# Mutations at the interface between a nanobody and KaiB

Target, the circadian clock protein KaiB from Betaproteobacteria: MGEHGKFKYRFLLYVTGRTPRSLRACANLRHICEQYLGGEGIAYELSLIDILEHPELAETAHILATPAMIRTAPPPVCRIIGDLSDAAKVLAALGILDSDLPSGPSHKENMP

Starting binder, a 122-residue nanobody: QVQLVESGGGVVQAGGSLRLSCAASGSGLRFDTMAWYRQAPGNVRRLVAAISYDGGKINYEDSVRGRFTISRDNAENTVSLQMNSLKPEDTAIYYCNVEAVNIVTGIITWSWGQGTQVTVSS

Computed backbone of the complex, before any changes:
Amino acid sequence: MGEHGKFKYRFLLYVTGRTPRSLRACANLRHICEQYLGGEGIAYELSLIDILEHPELAETAHILATPAMIRTAPPPVCRIIGDLSDAAKVLAALGILDSDLPSGPSHKENMP
Amino acid sequence: QVQLVESGGGVVQAGGSLRLSCAASGSGLRFDTMAWYRQAPGNVRRLVAAISYDGGKINYEDSVRGRFTISRDNAENTVSLQMNSLKPEDTAIYYCNVEAVNIVTGIITWSWGQGTQVTVSS
């Protein structure tokens, strides 16, 4: 699914107003996507939905707290509540990362 | 649904010029900020230049200031990057990024182009 700029991953981020917390959550998600999807050449798309402008969309998506991220593609649907500041938790919840999400230095297993 | 068509990449000798173009389309969308990013091998994708809808706010990465010019044509929803005085360190995959706003709902979507290779040889 790359012929027409089609994306493999789609994320919806629900926020309440354009507050510093909301902008931080958006920035955190964009950073995670750039680092772990864009860096691997994996196509993705991100949308920001302000529930003050679209309360009906929050109700339909059963959004009970914001910020809330919903990965709508690929299946199954995945949801994360909070400002997304912990990249390891986000990646684990999304199933993107195998097992190695350290915040510290990475080491290759080069020892024979 | 946002569609992006990038063009203008290629191979050029140092000191040369290239012009990148990205045409954005989608029913019921207005394209606010449009930007170019680049990614050299082994590096993260970094902003090169961004331009606001009315052209009144333009940002450049320090290393390209004075050599690259971003512009847009809102009638064609096209953002361009004129790259002059190219250097080998400008070699990268260049990606178009657009901030698309649904004119009915106001939902903002950020979408990426597929990337176009720019190679600057000595």

Residues are numbered sequentially along each chain, not by an antibody scheme. The site comprises a KaiB strand (Y44 to I49), neighboring helical residues including C26, R30, E34 and L57, and the loop residue H54. The nanobody's CDR3 lies along the strand, while its framework residues R45 and W112 rest against the target's G38 and E34/Y44, respectively.

All structures and outcomes here are computed predictions, untested by experiment. Each variant is made from, and compared with, the template: the best design up to that point.

## 1. I108T/T109Y

This CDR3 variant comes out behind in the prediction. In the template, I108 pairs its backbone with KaiB's L48 and packs against it, while T109 touches the target's E45 and hydrogen-bonds to S47. The variant has no reliable docking position. Lost hydrophobic contact or an oversized tyrosine could be responsible.

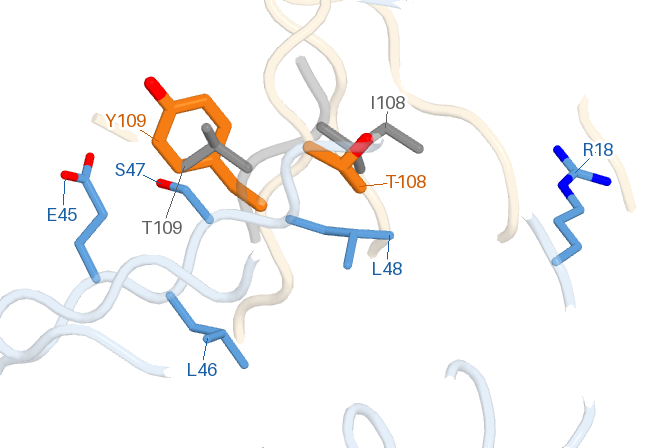
I108T/T109Y near KaiB's R18 and E45 to L48, with old side chains gray, new ones orange and target residues blue. Dashes in these pictures mark polar contacts in a single prediction; a bond that most other predictions lack is treated as absent in the text.

## 2. I108F

I108F is predicted to diminish binding. Phenylalanine keeps the position hydrophobic, yet no dependable complex forms. The backbone pairing with KaiB's L48 may benefit from isoleucine's particular shape and strand preference.

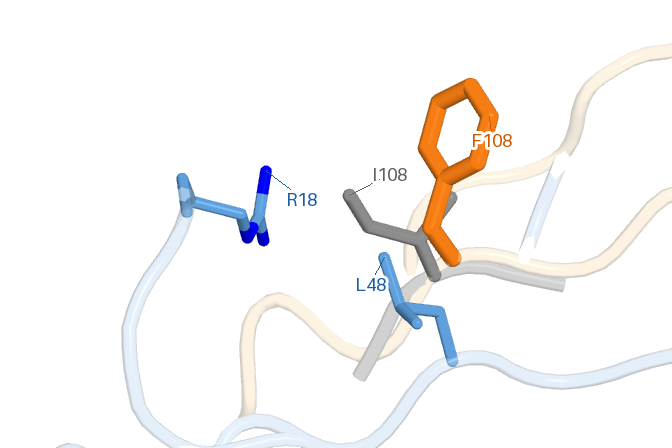
I108F beside the target's R18 and L48.

## 3. I107L/S111T

These two conservative mutations leave the design behind in the prediction. The template's I107 nestles against KaiB's I49 and L57, and S111 hydrogen-bonds to its E45. The variant's placement is uncertain, and the effects of shifting one branch point and adding a methyl group cannot be separated.

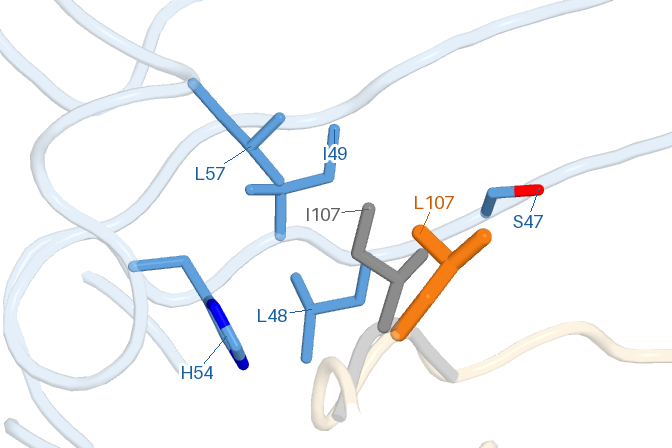
I107L with KaiB's I49, H54 and L57.

## 4. V104I/G106D

The V104I/G106D variant comes out ahead in the prediction. V104 has no persistent target contact, and G106 only grazes KaiB's E53 and H54. Now I104 brushes H54 and D106 hydrogen-bonds to it. A carboxylate is a good partner for histidine, so this bond plausibly helps, although the isoleucine may also contribute. Both mutations enter the template.

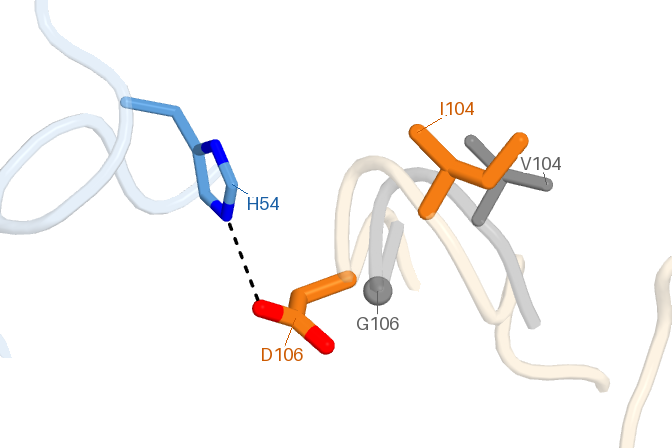
V104I/G106D around the target's H54.

## 5. I108V/T109V

With I108V/T109V, the design falls far behind in the prediction. No trustworthy binding arrangement remains. Valine suits strands, but it offers KaiB's L48 less surface than I108 does and lacks the hydroxyl with which T109 bonds to the target's S47.

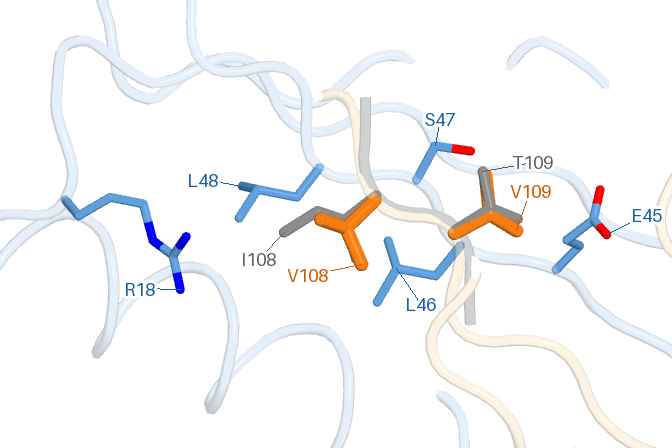
I108V/T109V laid onto the template's pose, near KaiB's R18 and E45 to L48.

## 6. S111Y

S111Y is predicted to boost binding. The serine's hydrogen bond to KaiB's E45 gives way to tyrosine packing against the same residue. Elsewhere, the binder's V2 gains a backbone hydrogen bond to the target's H4, and its V44 meets the target's Q35. The ring probably covers more of the glutamate's carbon chain, and the distant contacts suggest a small adjustment of the whole nanobody. Y111 is carried forward.

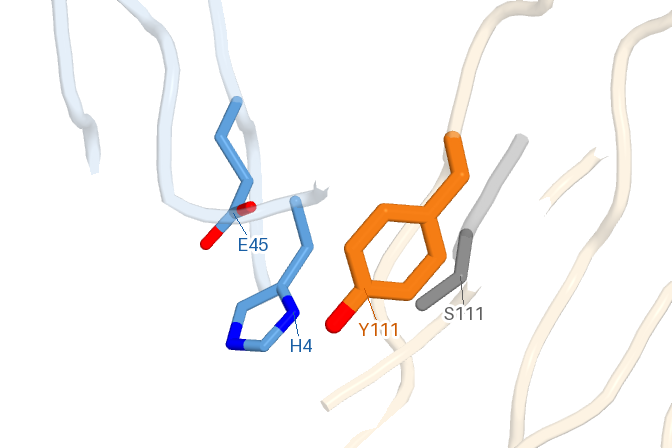
S111Y with the target's H4 and E45.

## 7. V101T/T105D

The prediction puts V101T/T105D ahead of the template. Position 101 has no lasting target contact before or after, and D105 keeps the backbone hydrogen bond that T105 makes to KaiB's H54. The bond from the binder's V2 to the target's H4 disappears. These contacts do not explain the gain. Both mutations are retained.

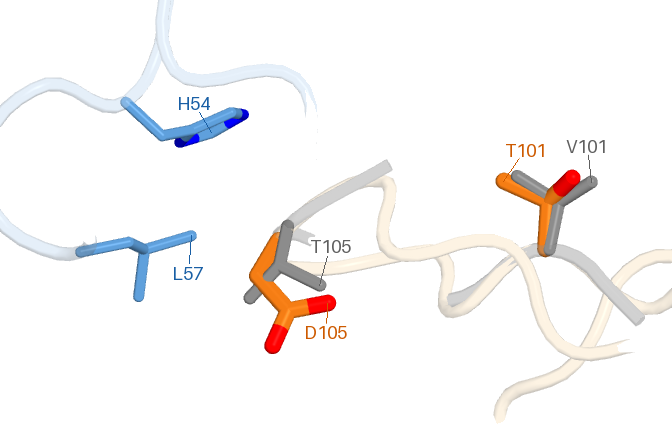
V101T/T105D with KaiB's H54 and L57.

## 8. I108Y/T109S

This pair is predicted to diminish binding sharply. The nanobody no longer settles into a well-defined position. Tyrosine puts a bulky ring where I108 meets KaiB's L48, while serine keeps a hydroxyl for the target's S47 but loses threonine's methyl group. Either change could loosen the strand pairing.

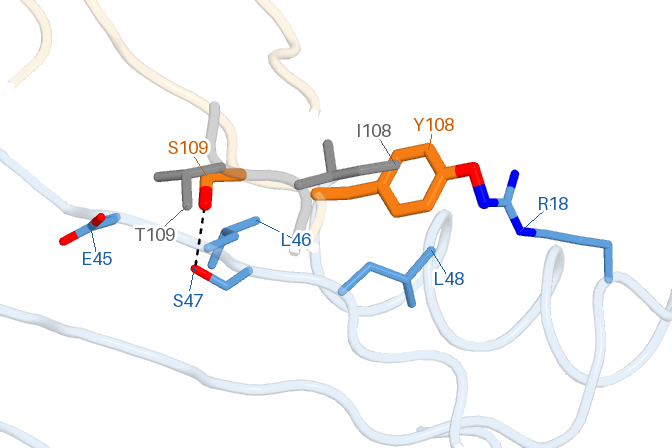
I108Y/T109S beside the target's R18 and E45 to L48.

## 9. T109V

T109V comes out far behind in the prediction. Valine is nearly the same shape as threonine and could in principle still touch KaiB's E45, but it cannot hydrogen-bond to the target's S47. The loss of a credible complex after so small a change suggests that the hydroxyl is important.

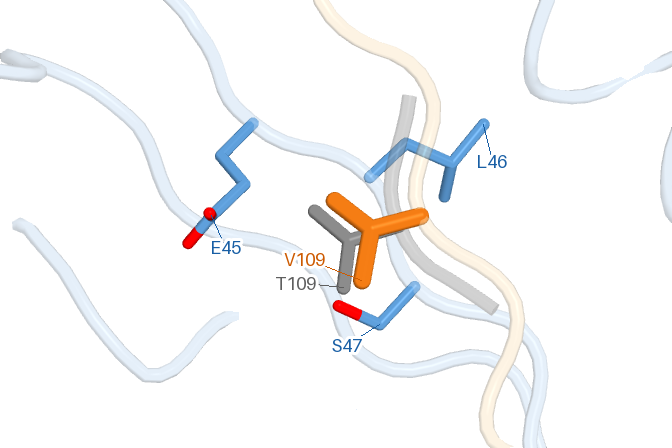
T109V facing KaiB's E45, L46 and S47.

## 10. D106Y/W110Q

Together, D106Y and W110Q are predicted to diminish binding greatly. The template's D106 bonds to and packs against KaiB's H54. W110 contacts the target's C26, R30, L46 and L48 and pairs its backbone with L46. The variant cannot be placed with confidence. Glutamine seems a poor substitute for an indole spanning helix and strand, but the carboxylate at 106 is lost too.

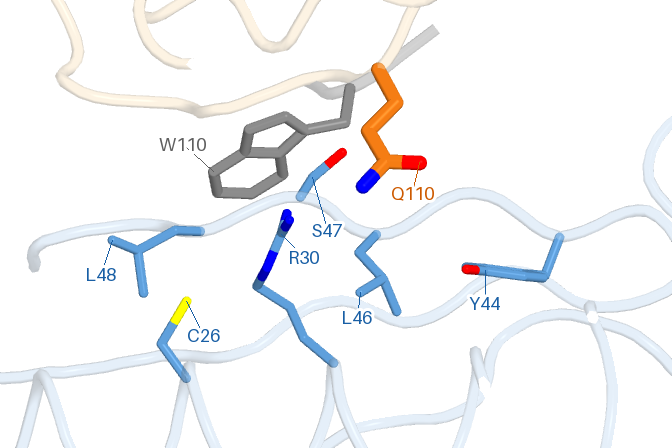
W110Q among the target's C26, R30, L46 and L48.

## 11. G56R

G56R leaves the design about level in the prediction. Neither glycine nor arginine at this CDR2 position makes sustained contact with KaiB, which probably explains why added bulk and charge matter so little. The template keeps G56.

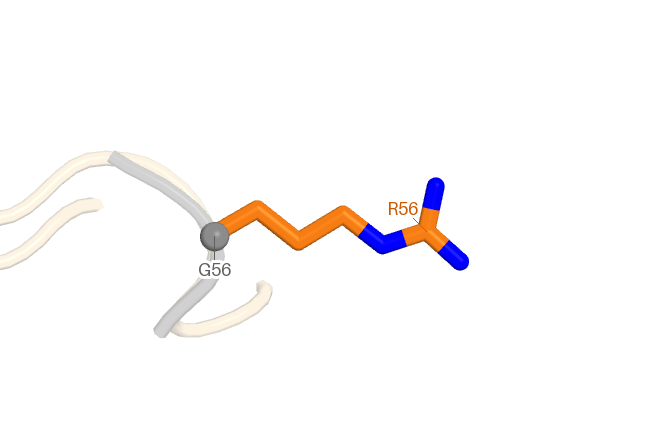
G56R, with no target residue close enough to be drawn.

## 12. I107E

A large drop in binding is predicted for I107E. The template's isoleucine sits against KaiB's hydrophobic I49 and L57, whereas the variant has no reliable bound position. Glutamate would probably pay heavily for shedding water against this nonpolar patch.

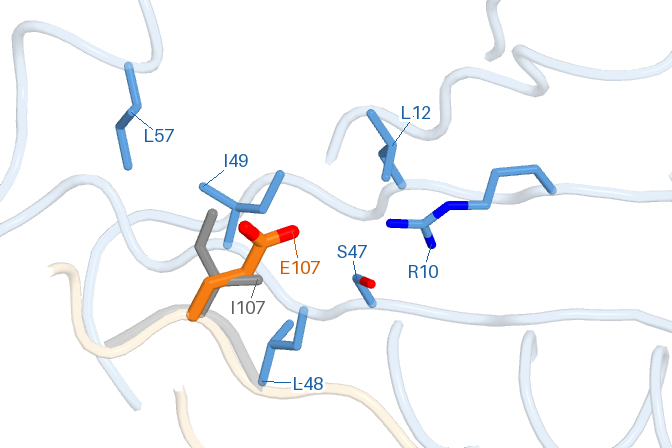
I107E laid onto the template's pose, near the target's R10, I49 and L57.

## 13. I107W/W110I

Exchanging these two residues puts the design far behind in the prediction. Both positions remain hydrophobic, but the docking becomes uncertain. Tryptophan may crowd KaiB's I49 and L57, and isoleucine may be too small to bridge from the target's L46 and L48 to C26 and R30.

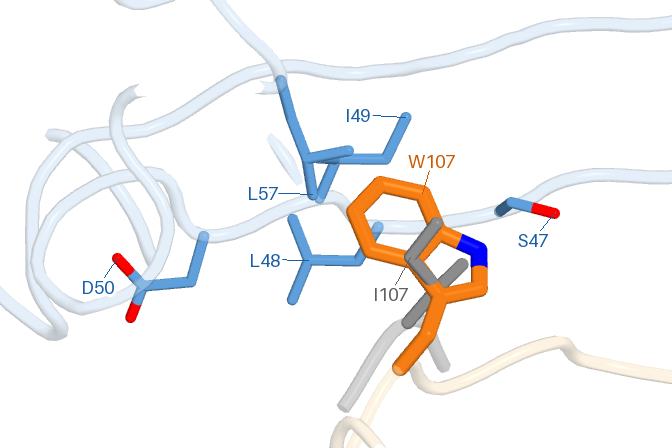
I107W laid onto the template's pose, beside KaiB's I49, D50 and L57.

## 14. D105S/T109H

D105S/T109H is predicted to diminish binding substantially. No well-supported complex emerges. D105 bonds to KaiB's H54 through its backbone, which serine could also do, whereas histidine replaces T109's compact hydroxyl with a ring facing the target's E45 and S47. Position 109 is the likelier cause, though neither mutation is tested alone.

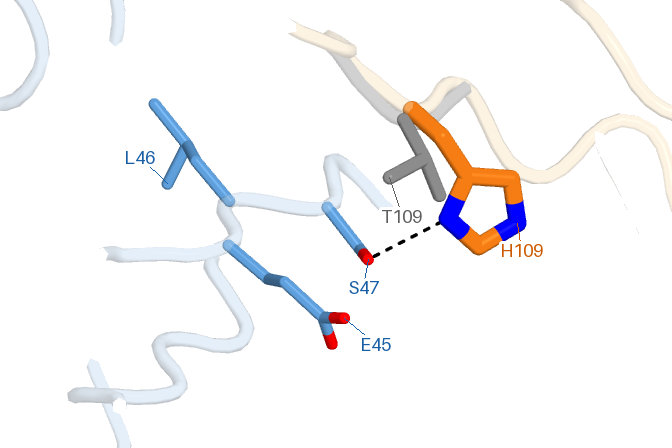
T109H opposite the target's E45, L46 and S47.

## 15. D106S/Y111R

The D106S/Y111R variant ends up far behind in the prediction. Serine removes the carboxylate that engages KaiB's H54, and arginine removes the ring lying on its E45. Arginine could in principle form a salt bridge with that glutamate, but the variant yields no dependable binding geometry.

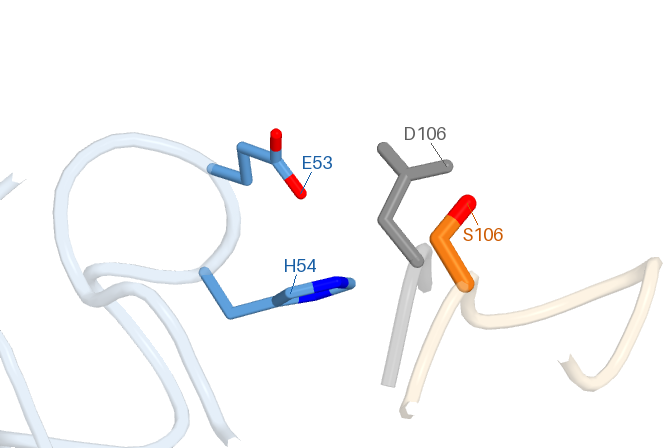
D106S near KaiB's E53 and H54.

## 16. D106L

D106L is predicted to diminish binding steeply. The nanobody still docks, with leucine lying against KaiB's E53 and H54, but the aspartate's hydrogen bond to H54 is gone. Because the two side chains are similar in size, the result suggests that nonpolar packing cannot replace this polar interaction.

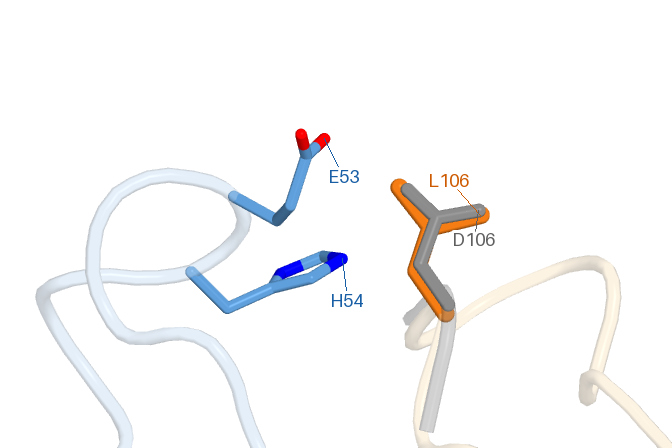
D106L with the target's E53 and H54.

## 17. I108Q/W110F

In the prediction, I108Q/W110F comes out far behind. Its position on the target is poorly defined. Glutamine makes the contact with KaiB's L48 more polar, and phenylalanine offers less surface than W110 to the target's C26, R30, L46 and L48. Both residues normally pair with the target's strand, so either mutation could unsettle it.

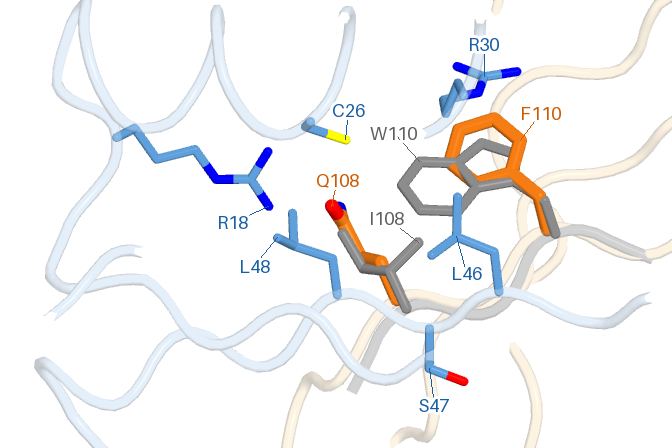
I108Q/W110F laid onto the template's pose, near KaiB's C26, R30, L46 and L48.

## 18. I107P/T109S

This combination is predicted to diminish binding by a wide margin. No convincing complex forms. Proline removes I107's reach toward KaiB's I49 and L57 and constrains the backbone beside the paired strand, while serine trims the side chain touching the target's E45. Their separate effects are unknown.

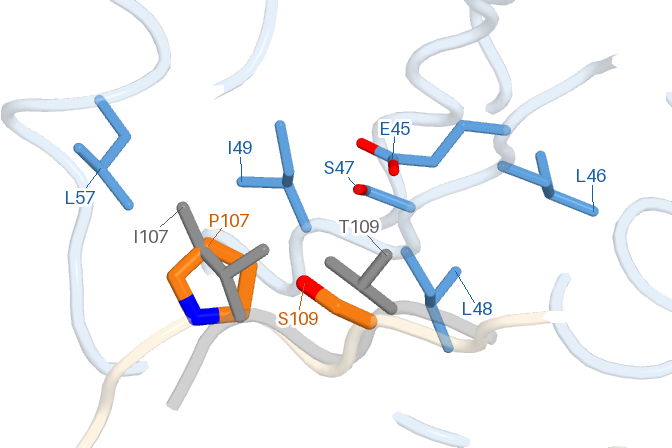
I107P/T109S laid onto the template's pose, along the target's E45 to I49 and L57.

## The resulting design

The best design is variant 7, which carries V101T/V104I/T105D/G106D/S111Y and comes out far ahead of the starting nanobody in the prediction.

Final sequence: QVQLVESGGGVVQAGGSLRLSCAASGSGLRFDTMAWYRQAPGNVRRLVAAISYDGGKINYEDSVRGRFTISRDNAENTVSLQMNSLKPEDTAIYYCNVEATNIIDDIITWYWGQGTQVTVSS

Its interface is modelled with confidence and extends beyond CDR3. In the framework, Y37 hydrogen-bonds to KaiB's R30 and E34, Q39 to the backbone of the target's G39, and W112 to its Y44. The binder's V44 and R45 rest on the target's Q35 and G38.

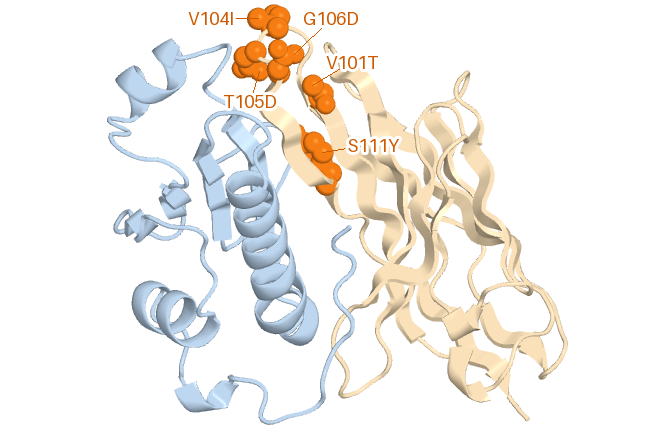
The final complex, with KaiB pale blue, the nanobody pale orange and side chains that differ from the start as orange spheres.

## What the predictions favor against KaiB

The predictions favor a CDR3 that pairs with KaiB's strand through the backbones of binder residues 108 and 110. Isoleucine suits 107, against the target's I49 and L57, and 108, against L48. Position 109 favors threonine, with its hydroxyl toward the target's S47. Tryptophan at 110 spans strand and helix, although it is never mutated alone.

On either side of this core, the predictions favor an aspartate at 106 that hydrogen-bonds to KaiB's H54 and a tyrosine at 111 that packs on its E45. T101, I104 and D105 belong to the best design, but their individual contributions are unresolved.

The mutations to avoid are a negative charge at 107, a phenylalanine at 108, loss of the hydroxyl at 109 and a nonpolar replacement at 106. Every variant that alters positions 107 to 110 comes out behind in the prediction, even with conservative mutations, so this segment is best preserved while its flanks are varied.